# Antibody Fv variants against a gamma-glutamylcyclotransferase

Target, a gamma-glutamylcyclotransferase from Gammaproteobacteria: MRANVMENSYLFVYGTLRPRSGHEMSCWLAEKSHYIGAATLKGQLYQVSYYPALVAGNEWVLGDVYACPSDVWPHLDIFEEAVGLEPEYERHLTPILLATGQWLSAWVYWYQQPTTSLKPVVGGDWLTFVNVT

Starting Fv, heavy and light variable domains: VH: QVQLVQSGAEVKKPGASVKVSCKASGYTSFLYLINWMRQAPGQGLEWMGWILFIGGLTTYADKFQGRVTFTLDTSISTAYMELSRLRSDDTAVYYCARTLLTKYSRFPFAIWGQGTLVTVSS VL: DVVMTQSPLSLPVTLGQPASISCRSSQSLNQLLLGHGLHWYLQKPGQSPQLLIYEVSNRASGVPDRFSGSGSGTDFTLKISRVEAEDVGVYYCMQYLDARYTFGQGTKLEIK

A model of the two together, with the target as the first chain:
């Protein structure tokens, strides 16, 4: 988009914002950004409700990576509830492993609330998990 | 409070186009869709599509694909619906409605405009 | 696309009596955990539609507790425990799937 590329322009998505989720914000993100590919990171995924929570852990979590222009972040932060003094999510640079075998630093939305009462997402793949009958 | 105010009634001939405006006021959030619906006399509601207020991404119902265009003028918080190649069966009240987007839940069509009658007659 | 079928299409009710409206989808709505669901609207005579029930069973702000929604899968029901004169109008169910919306045909509620 602009000639000025910020160091932290990659986004790893693991839930509602993933391609083919069917959510309007996922459609918007795909329109605004360049899809890089499938990826994984080290963590632990839980079901909150119609959306997942990612916390620290040693499991592989499946997601997708976009290269994003600088103007998406204010909208993503609001959508992901990552604004204010005690946000439900916080955005942090995280090592992610592309399906090609390359490592990247990507922005990831990390859940900031307790997960003790939440159901784990077995297999670390949110879209597969929500499509199981 | 949040309101949606639509432009006034229109009378058109077959083959013409119509452009209906929907002005939003009283916002506390900008993550929303403007949806367009229509209702022919004595008939039910029919969804035509939506436009995302941020960035202008659109989706159109299959029935209207190729005839309808949604646009925005963000400087005056206004969405537009333009329907082309009008036919007599396009006579309807056209509504705009807001869907607020959050990751927790959806509140589809919680706020509606007052409706705009478009009459297509020869 | 999902088809939404309402019954009955016309519902004459004696004032003070209960009413029930059925809505059936051509696809199960339970399999879509990404915030998809079924919603109910009331269009009173001469007015724009208004949100009544969202996500199957949640009453919108200001909606009296005599209105309730229930259901799962393909079958959904709106109930009015005691019909009042102000409840006259056309009731619509609506679903959201894959960024697309579909209304039922509407149920016209009238006082006998």
């Amino acid at each position: 988009m602009r000639a000025n590329v910020m160091e932290n322009s990659y986004l790893f998505v693991y839930g509602t914002l993933r391609p083919r989720s069917g959510h309007e914000m996922s459609c918007w993100l795909a329109e605004k950004s360049h899809y890089i590919g499938a990826a994984t990171l080290k963590g632990q995924l839980y079901q909150v409700s119609y959306y997942p929570a990612l916390v620290a852990g040693n499991e592989w979590v499946l997601g997708d990576v976009y290269a994003c222009p600088s103007d998406v972040w204010p909208h993503l932060d609001i959508f992901e509830e990552a604004v204010g003094l005690e946000p439900e999510y916080e955005r942090h640079l995280t090592p992610i492993l592309l399906a090609t075998g390359q490592w990247l630093s990507a922005w990831v939305y990390w859940y900031q609330q307790p997960t003790t009462s939440l159901k784990p997402v077995v297999g670390g793949d949110w879209l597969t998990f929500v499509n199981v009958t | 409070q949040v309101q949606l105010v639509q432009s006034g009634a229109e009378v058109k001939k077959p083959g013409a186009s119509v452009k209906v405006s929907c002005k939003a006021s009283g916002y506390t959030s900008f993550l929303y869709l403007i949806n367009w619906m229509r209702q022919a006399p004595g008939q039910g509601l029919e969804w035509m599509g939506w436009i995302l207020f941020i960035g202008g991404l659109t989706t159109y119902a299959d029935k209207f694909q190729g005839r309808v265009t949604f646009t925005l003028d963000t400087s005056i918080s206004t969405a537009y619906m333009e329907l082309s190649r009008l036919r007599s069966d396009d006579t309807a009240v056209y509504y705009c409605a807001r869907t607020l987007l959050t990751k927790y839940s959806r509140f589809p069509f919680a706020i509606w405009g007052q409706g705009t009658l478009v009459t297509v007659s020869s | 696309d999902v088809v939404m079928t309402q019954s009955p299409l016309s519902l004459p009710v004696t004032l003070g009596q209960p009413a029930s409206i059925s809505c059936r989808s051509s696809q199960s709505l339970n399999q879509l955990l990404l915030g998809h669901g079924l919603h109910w609207y009331l269009q009173k005579p001469g007015q724009s539609p208004q949100l009544l029930i969202y996500e199957v069973s949640n009453r919108a702000s200001g909606v009296p507790d005599r209105f309730s929604g229930s259901g799962s899968g393909t079958d959904f029901t709106l109930k009015i425990s005691r019909v009042e004169a102000e409840d006259v109008g056309v009731y619509y169910c609506m679903q959201y799937l894959d960024a697309r919306y579909t209304f039922g045909q509407g149920t016209k509620l009238e006082i006998k």

The site spanned two helical stretches of the target and nearby loops and strands. In the starting design, H:L33, H:W50, H:L101, L:Y96 and L:A99 surrounded target E24, while CDR-H2 covered C27 and W28. CDR-H1 lay against H75, I78 and F79. From CDR-H3, H:K103 and H:Y104 reached a patch where Y51 and Y89 adjoined the acidic E80, E81 and E88, and CDR-L1 touched V130 near the target's C-terminus.

Binder residues carry the prefix H: or L: for the heavy or light chain, and target residues have no prefix. Numbering is sequential along each chain and follows no antibody scheme. Nothing was measured at the bench: all structures and effects on binding were computed. Each candidate was made from the best design so far, the incumbent, and compared with it.

1. H:F30->P gave a much higher predicted affinity than the starting design. The phenylalanine, in CDR-H1, had made no lasting contact with the target, whereas the proline rested against I78. Proline offers a compact nonpolar ring and restricts the backbone, so it may have both fitted this hydrophobic spot and steadied the loop. The candidate became the incumbent.

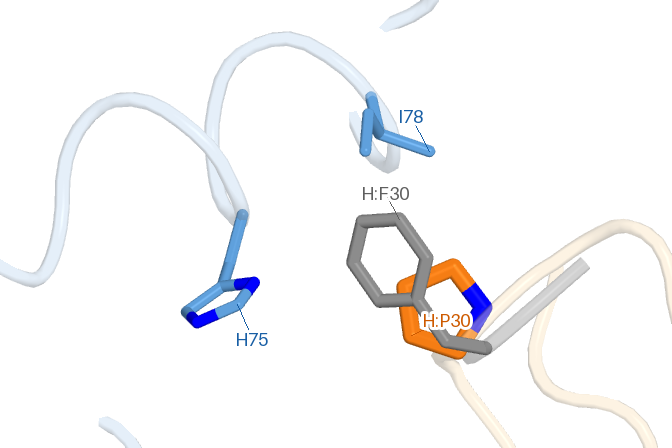
H:F30->P beside target H75 and I78, with the old side chain in gray, the new one in orange and target residues in blue. These views use one predicted model apiece and draw its polar contacts as dashes; the description keeps to bonds found in a majority of the models.

2. L:Y96->R was predicted to boost binding. In the incumbent, this CDR-L3 tyrosine lay against E24 and hydrogen-bonded to the backbone of G22. Arginine exchanged those contacts for a salt bridge with E24. That glutamate had largely nonpolar binder side chains around it, so a positive partner probably made it less costly to enclose. The mutation was carried forward alongside H:P30.

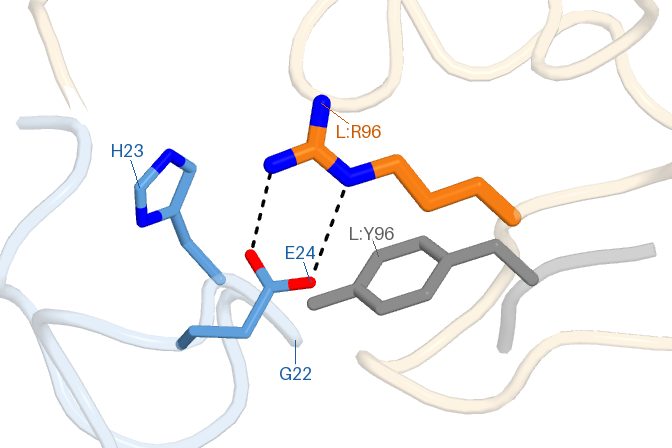
L:Y96->R with target G22, H23 and E24.

3. L:L32->K left predicted affinity about the same. The CDR-L1 leucine had packed against V130, which the lysine only grazed. Weakening this nonpolar contact had no evident cost, suggesting that it contributed little. The incumbent was retained.

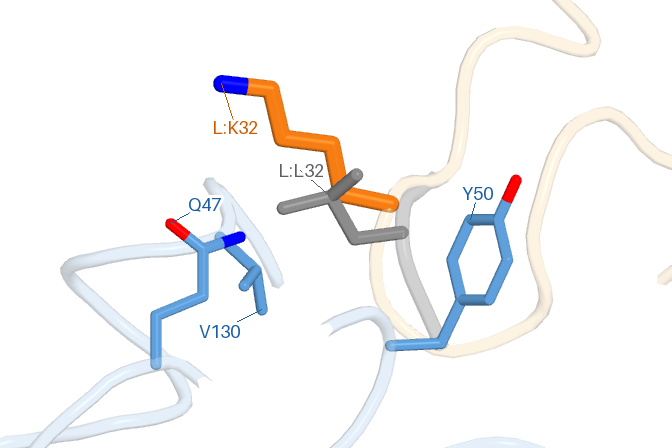
L:L32->K with target Q47, Y50 and V130.

4. For L:Q31->T, also in CDR-L1, the predicted effect was neutral. Glutamine had formed a hydrogen bond to N131, and the shorter threonine made only glancing contact with V130 and N131. A hydrogen bond that water can readily replace is often worth little, which may have been the case here. The mutation was not kept.

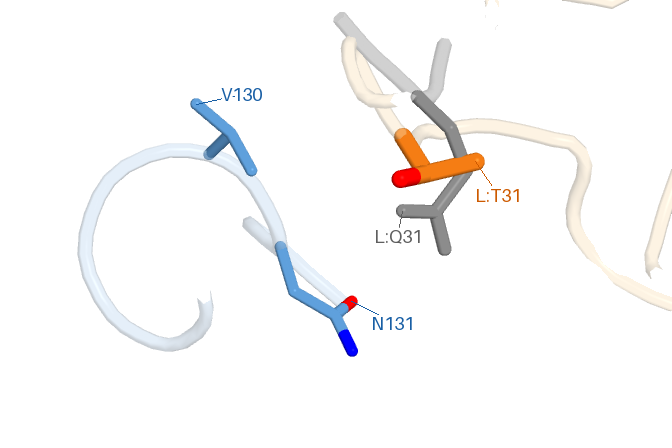
L:Q31->T near target V130 and N131.

5. H:L101->R was predicted to diminish binding sharply. This CDR-H3 leucine had sat against E24 and M25. The arginine variant could not be placed reliably on the target, so there were no new contacts to interpret. A long, charged side chain may have been a poor fit for the space that leucine filled, but that inference rested on the old contacts alone. The incumbent stood.

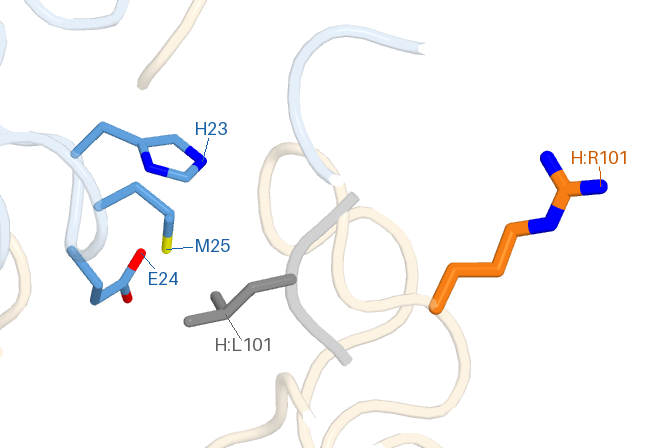
H:L101->R, with the variant laid onto the earlier design's pose beside target H23, E24 and M25.

6. L:D98->S made no appreciable difference to predicted affinity. The CDR-L3 aspartate had only brushed G22, and serine was similarly peripheral to G22 and E24. Elsewhere, H:L101 gained contact with H23. Neither side chain at this position seemed to do much at the interface, and the aspartate stayed.

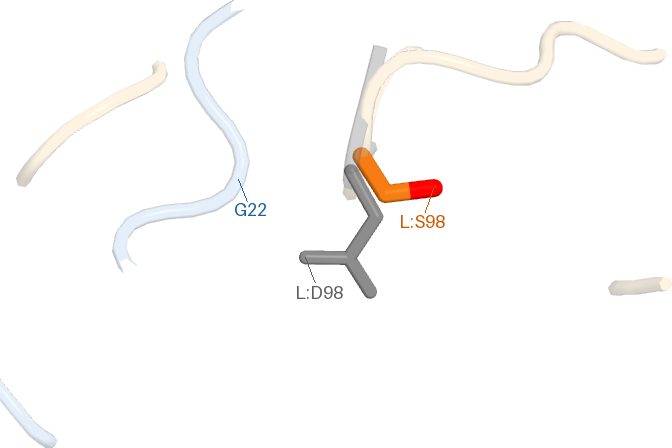
L:D98->S next to target G22.

7. With L:L29->I, predicted affinity was higher. Neither leucine nor isoleucine made steady contact with the target, but their CDR-L1 neighbours gained interactions: L:N30 hydrogen-bonded to the backbone of V130, and L:L34 settled against H23 and Y50. Isoleucine branches closer to the backbone than leucine does, and it may have shifted the loop so that these neighbours were better presented. This candidate became the incumbent, keeping H:P30 and L:R96.

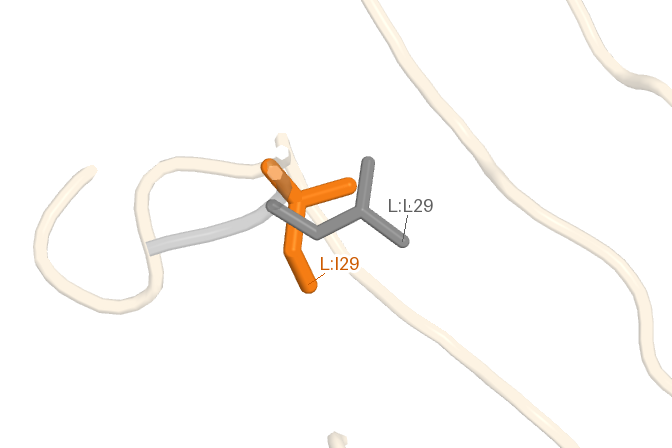
L:L29->I, with no target residue close enough to be drawn.

8. The predicted effect of L:N30->F was strongly negative. Phenylalanine lost the asparagine's hydrogen bond to the V130 backbone and found no stable contact of its own. H:R106 lost its hydrogen bond to Y50, L:L34 came away from the same residue, and the backbone hydrogen bond between L:A99 and G22 disappeared. New packing of L:L32 on N131 and L:L33 on L127 did not compensate. Such widespread changes suggested that the small polar side chain had helped to seat the light chain. The candidate was set aside.

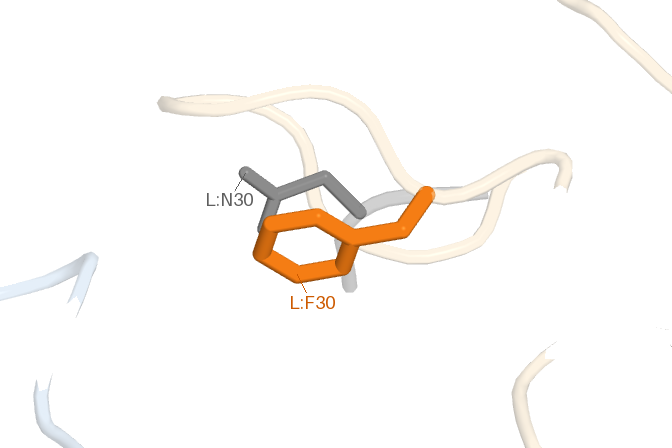
L:N30->F, with the old binder laid onto the new pose and no target residue near enough to draw.

9. L:R96->A lowered predicted affinity. The salt bridge with E24 was lost, and alanine made no sustained contact in its place. H:R106 of CDR-H3 paired with E24 instead, but gave up its hydrogen bond and packing with Y50, while L:L34 picked up T16. The glutamate appeared to recruit another positive partner at the expense of contacts elsewhere. The incumbent kept its arginine.

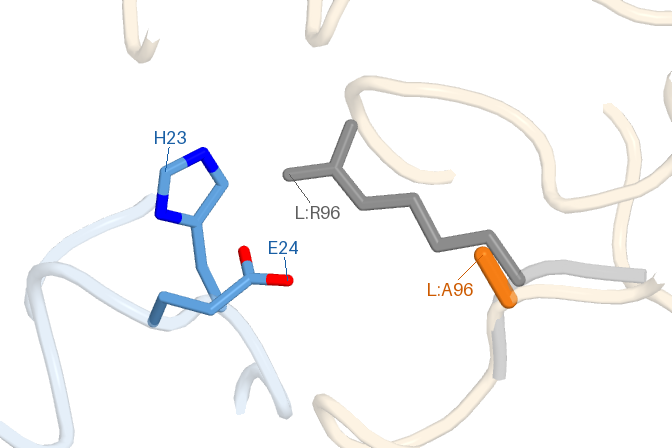
L:R96->A with target H23 and E24.

10. H:L101->R, now made in the incumbent carrying L:I29, again gave a far lower predicted affinity. This time the contacts could be read: arginine stayed against H23 and E24 and formed a salt bridge with E24, but lost the leucine's packing on M25. H:L31 also lost H75, while H:L57 gained W28. With L:R96 already paired to E24, more positive charge probably offered too little to repay the loss of a close nonpolar fit. Leucine was retained.

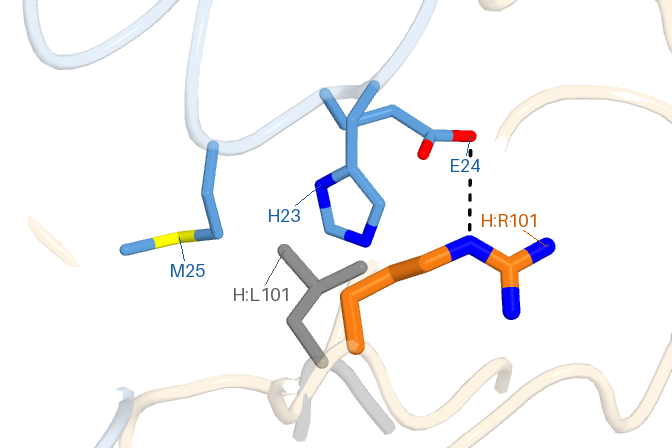
H:L101->R among target H23, E24 and M25.

11. L:L33->H had a negative predicted effect. Both side chains packed against V130 from CDR-L1, so that contact alone did not explain the result. Farther off, L:L34 lost Y50 and H:K103 lost F79, while the backbone of H:Y104 gained a hydrogen bond to Y50. The flatter, more polar histidine may have suited the valine less well and disturbed the surrounding fit. The incumbent was unchanged.

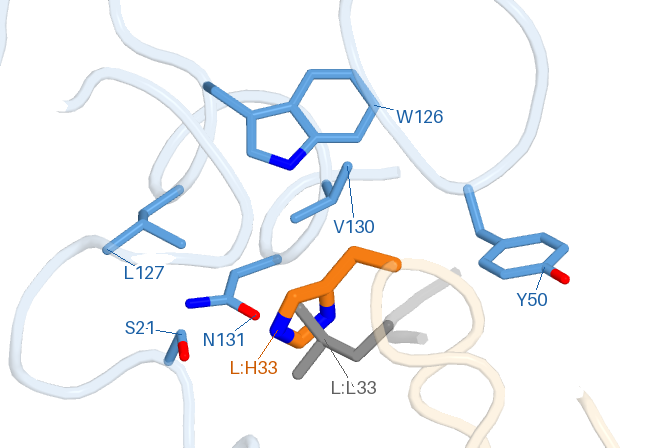
L:L33->H with target S21, Y50, W126, L127, V130 and N131.

12. H:Y104->R was predicted to diminish binding. The CDR-H3 tyrosine had packed against Y51, E81 and E88 and hydrogen-bonded to E88. Arginine kept the packing on E81, formed salt bridges with E81 and E88, and bonded through its backbone to Y50. H:K103 also gained a hydrogen bond between its backbone and that of F79. Packing on Y51 and E88 was lost, however, suggesting that a broad ring served this patch better than a complementary charge, which is costly to remove from water. The mutation was dropped.

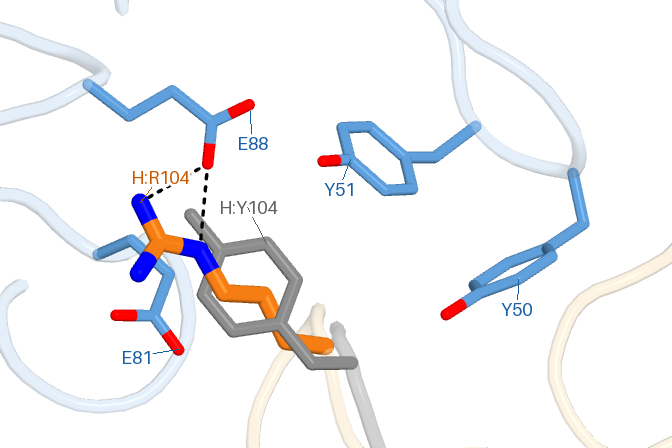
L and H chain prefixes as above, H:Y104->R is shown with target Y50, Y51, E81 and E88.

13. After H:Y104->W, predicted affinity was essentially unchanged. Tryptophan packed against E81 and hydrogen-bonded to it, without the tyrosine's contacts to Y51 and E88. L:H36 also gained a hydrogen bond to the S21 backbone. Losing Y51 was therefore unlikely to be the whole explanation for the arginine result, and an uncharged aromatic side chain seemed to matter more than its exact partners. Tyrosine remained in the incumbent.

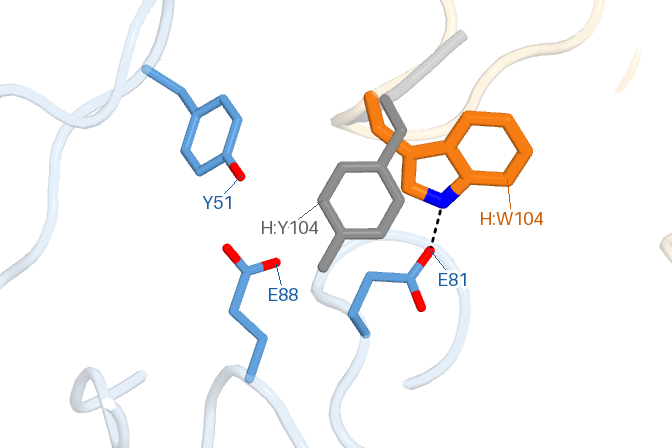
H:Y104->W beside target Y51, E81 and E88.

14. L:R96->Y, a return to the starting residue, resulted in lower predicted affinity. Tyrosine packed against E24 and hydrogen-bonded to both E24 and the G22 backbone, but could not supply a salt bridge. As with alanine, H:R106 turned to E24 and left Y50. The shared response to two very different neutral residues pointed to charge as the useful property here. Arginine stayed.

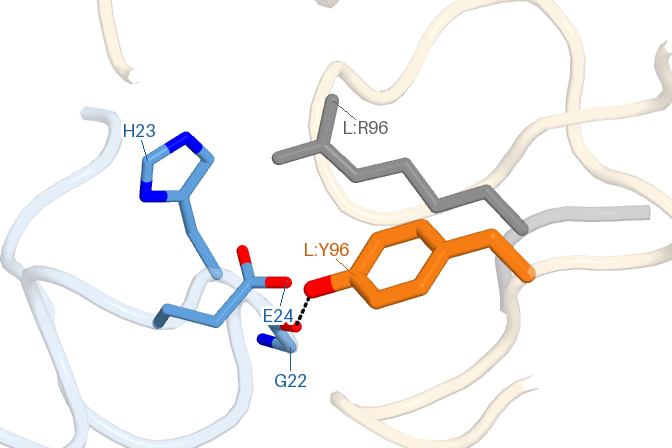
L:R96->Y near target G22, H23 and E24.

15. L:N30->L was predicted to diminish binding greatly. Leucine made no steady contact, and the hydrogen bond to the V130 backbone was gone. As with phenylalanine, the hydrogen bonds from H:R106 to Y50 and from L:A99 to G22 were lost, as was the packing of L:L34 on Y50. L:L32 and L:L33 again picked up N131 and L127, and L:Q31 bonded to the S21 backbone. Because leucine is close to asparagine in size, loss of the amide was a likelier common cause than bulk. The candidate was not adopted.

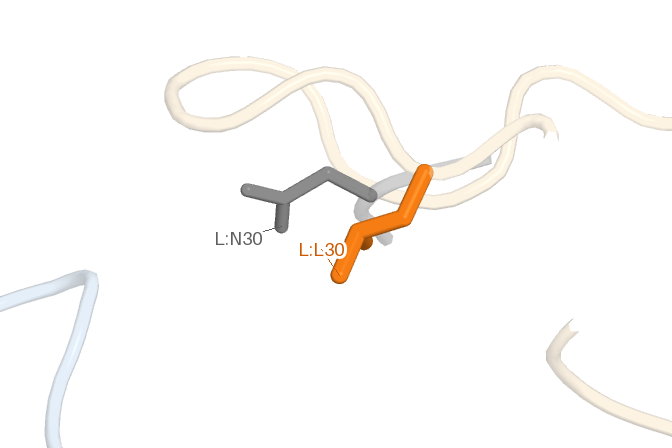
L:N30->L, with the old binder laid onto the new pose and no target residue within drawing range.

16. L:Q31->L had a negligible predicted effect. In this incumbent the glutamine only skimmed Y50, and leucine did the same. L:L34 gained contact with T16, and H:K103 lost contact with F79. Together with the earlier threonine variant, this suggested a tolerant position directly beside the sensitive L:N30. The incumbent was kept.

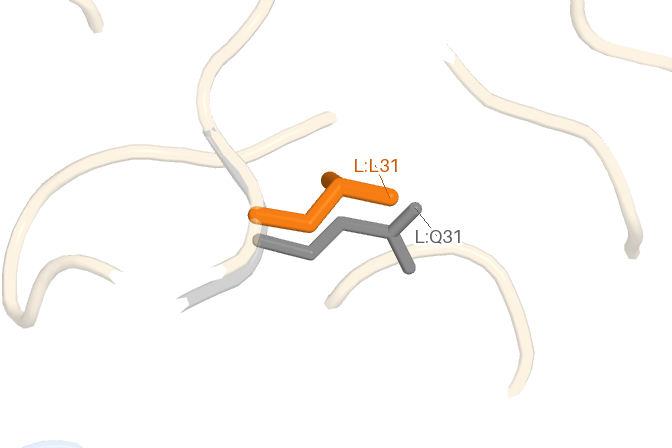
L:Q31->L, with no target residue near enough to be shown.

The best design was candidate 7, which carried H:F30->P, L:Y96->R and L:L29->I. Its predicted affinity was much higher than that of the starting Fv, and its interface was modelled with confidence.

Final sequence: VH: QVQLVQSGAEVKKPGASVKVSCKASGYTSPLYLINWMRQAPGQGLEWMGWILFIGGLTTYADKFQGRVTFTLDTSISTAYMELSRLRSDDTAVYYCARTLLTKYSRFPFAIWGQGTLVTVSS VL: DVVMTQSPLSLPVTLGQPASISCRSSQSINQLLLGHGLHWYLQKPGQSPQLLIYEVSNRASGVPDRFSGSGSGTDFTLKISRVEAEDVGVYYCMQRLDARYTFGQGTKLEIK

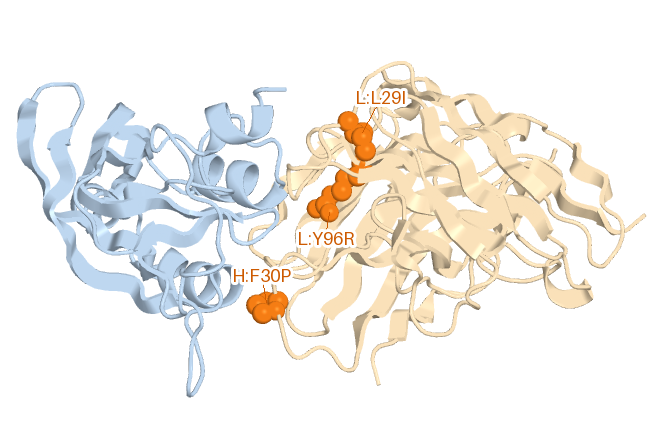
The whole final complex, with the target in pale blue, the binder in pale orange and side chains that differ from the start as orange spheres.

The predictions favored a binder that enclosed target E24 with nonpolar side chains and supplied its counter-charge from L:R96, leaving H:R106 free to engage Y50. They favored leucine at H:L101, against H23, E24 and M25, and a compact proline at H:P30, against I78. Beside E81, an aromatic side chain was preferred, with tryptophan doing about as well as H:Y104. In CDR-L1, the preferred arrangement had L:I29 apparently supporting the loop, the polar L:N30 bonding to the V130 backbone, and the aliphatic L:L33 against V130. The hydrophobic CDR-H2 contacts around W28 and the salt bridge from H:K103 to E80 also belonged to the final interface, although no mutation tested them directly.

The changes to avoid, by the same predictions, were hydrophobic replacements for L:N30, neutral replacements for L:R96, histidine in place of L:L33, and arginine in place of H:L101 or H:Y104, even where it formed new salt bridges. L:Q31, L:L32 and L:D98 tolerated the substitutions tried and appeared to offer the most freedom.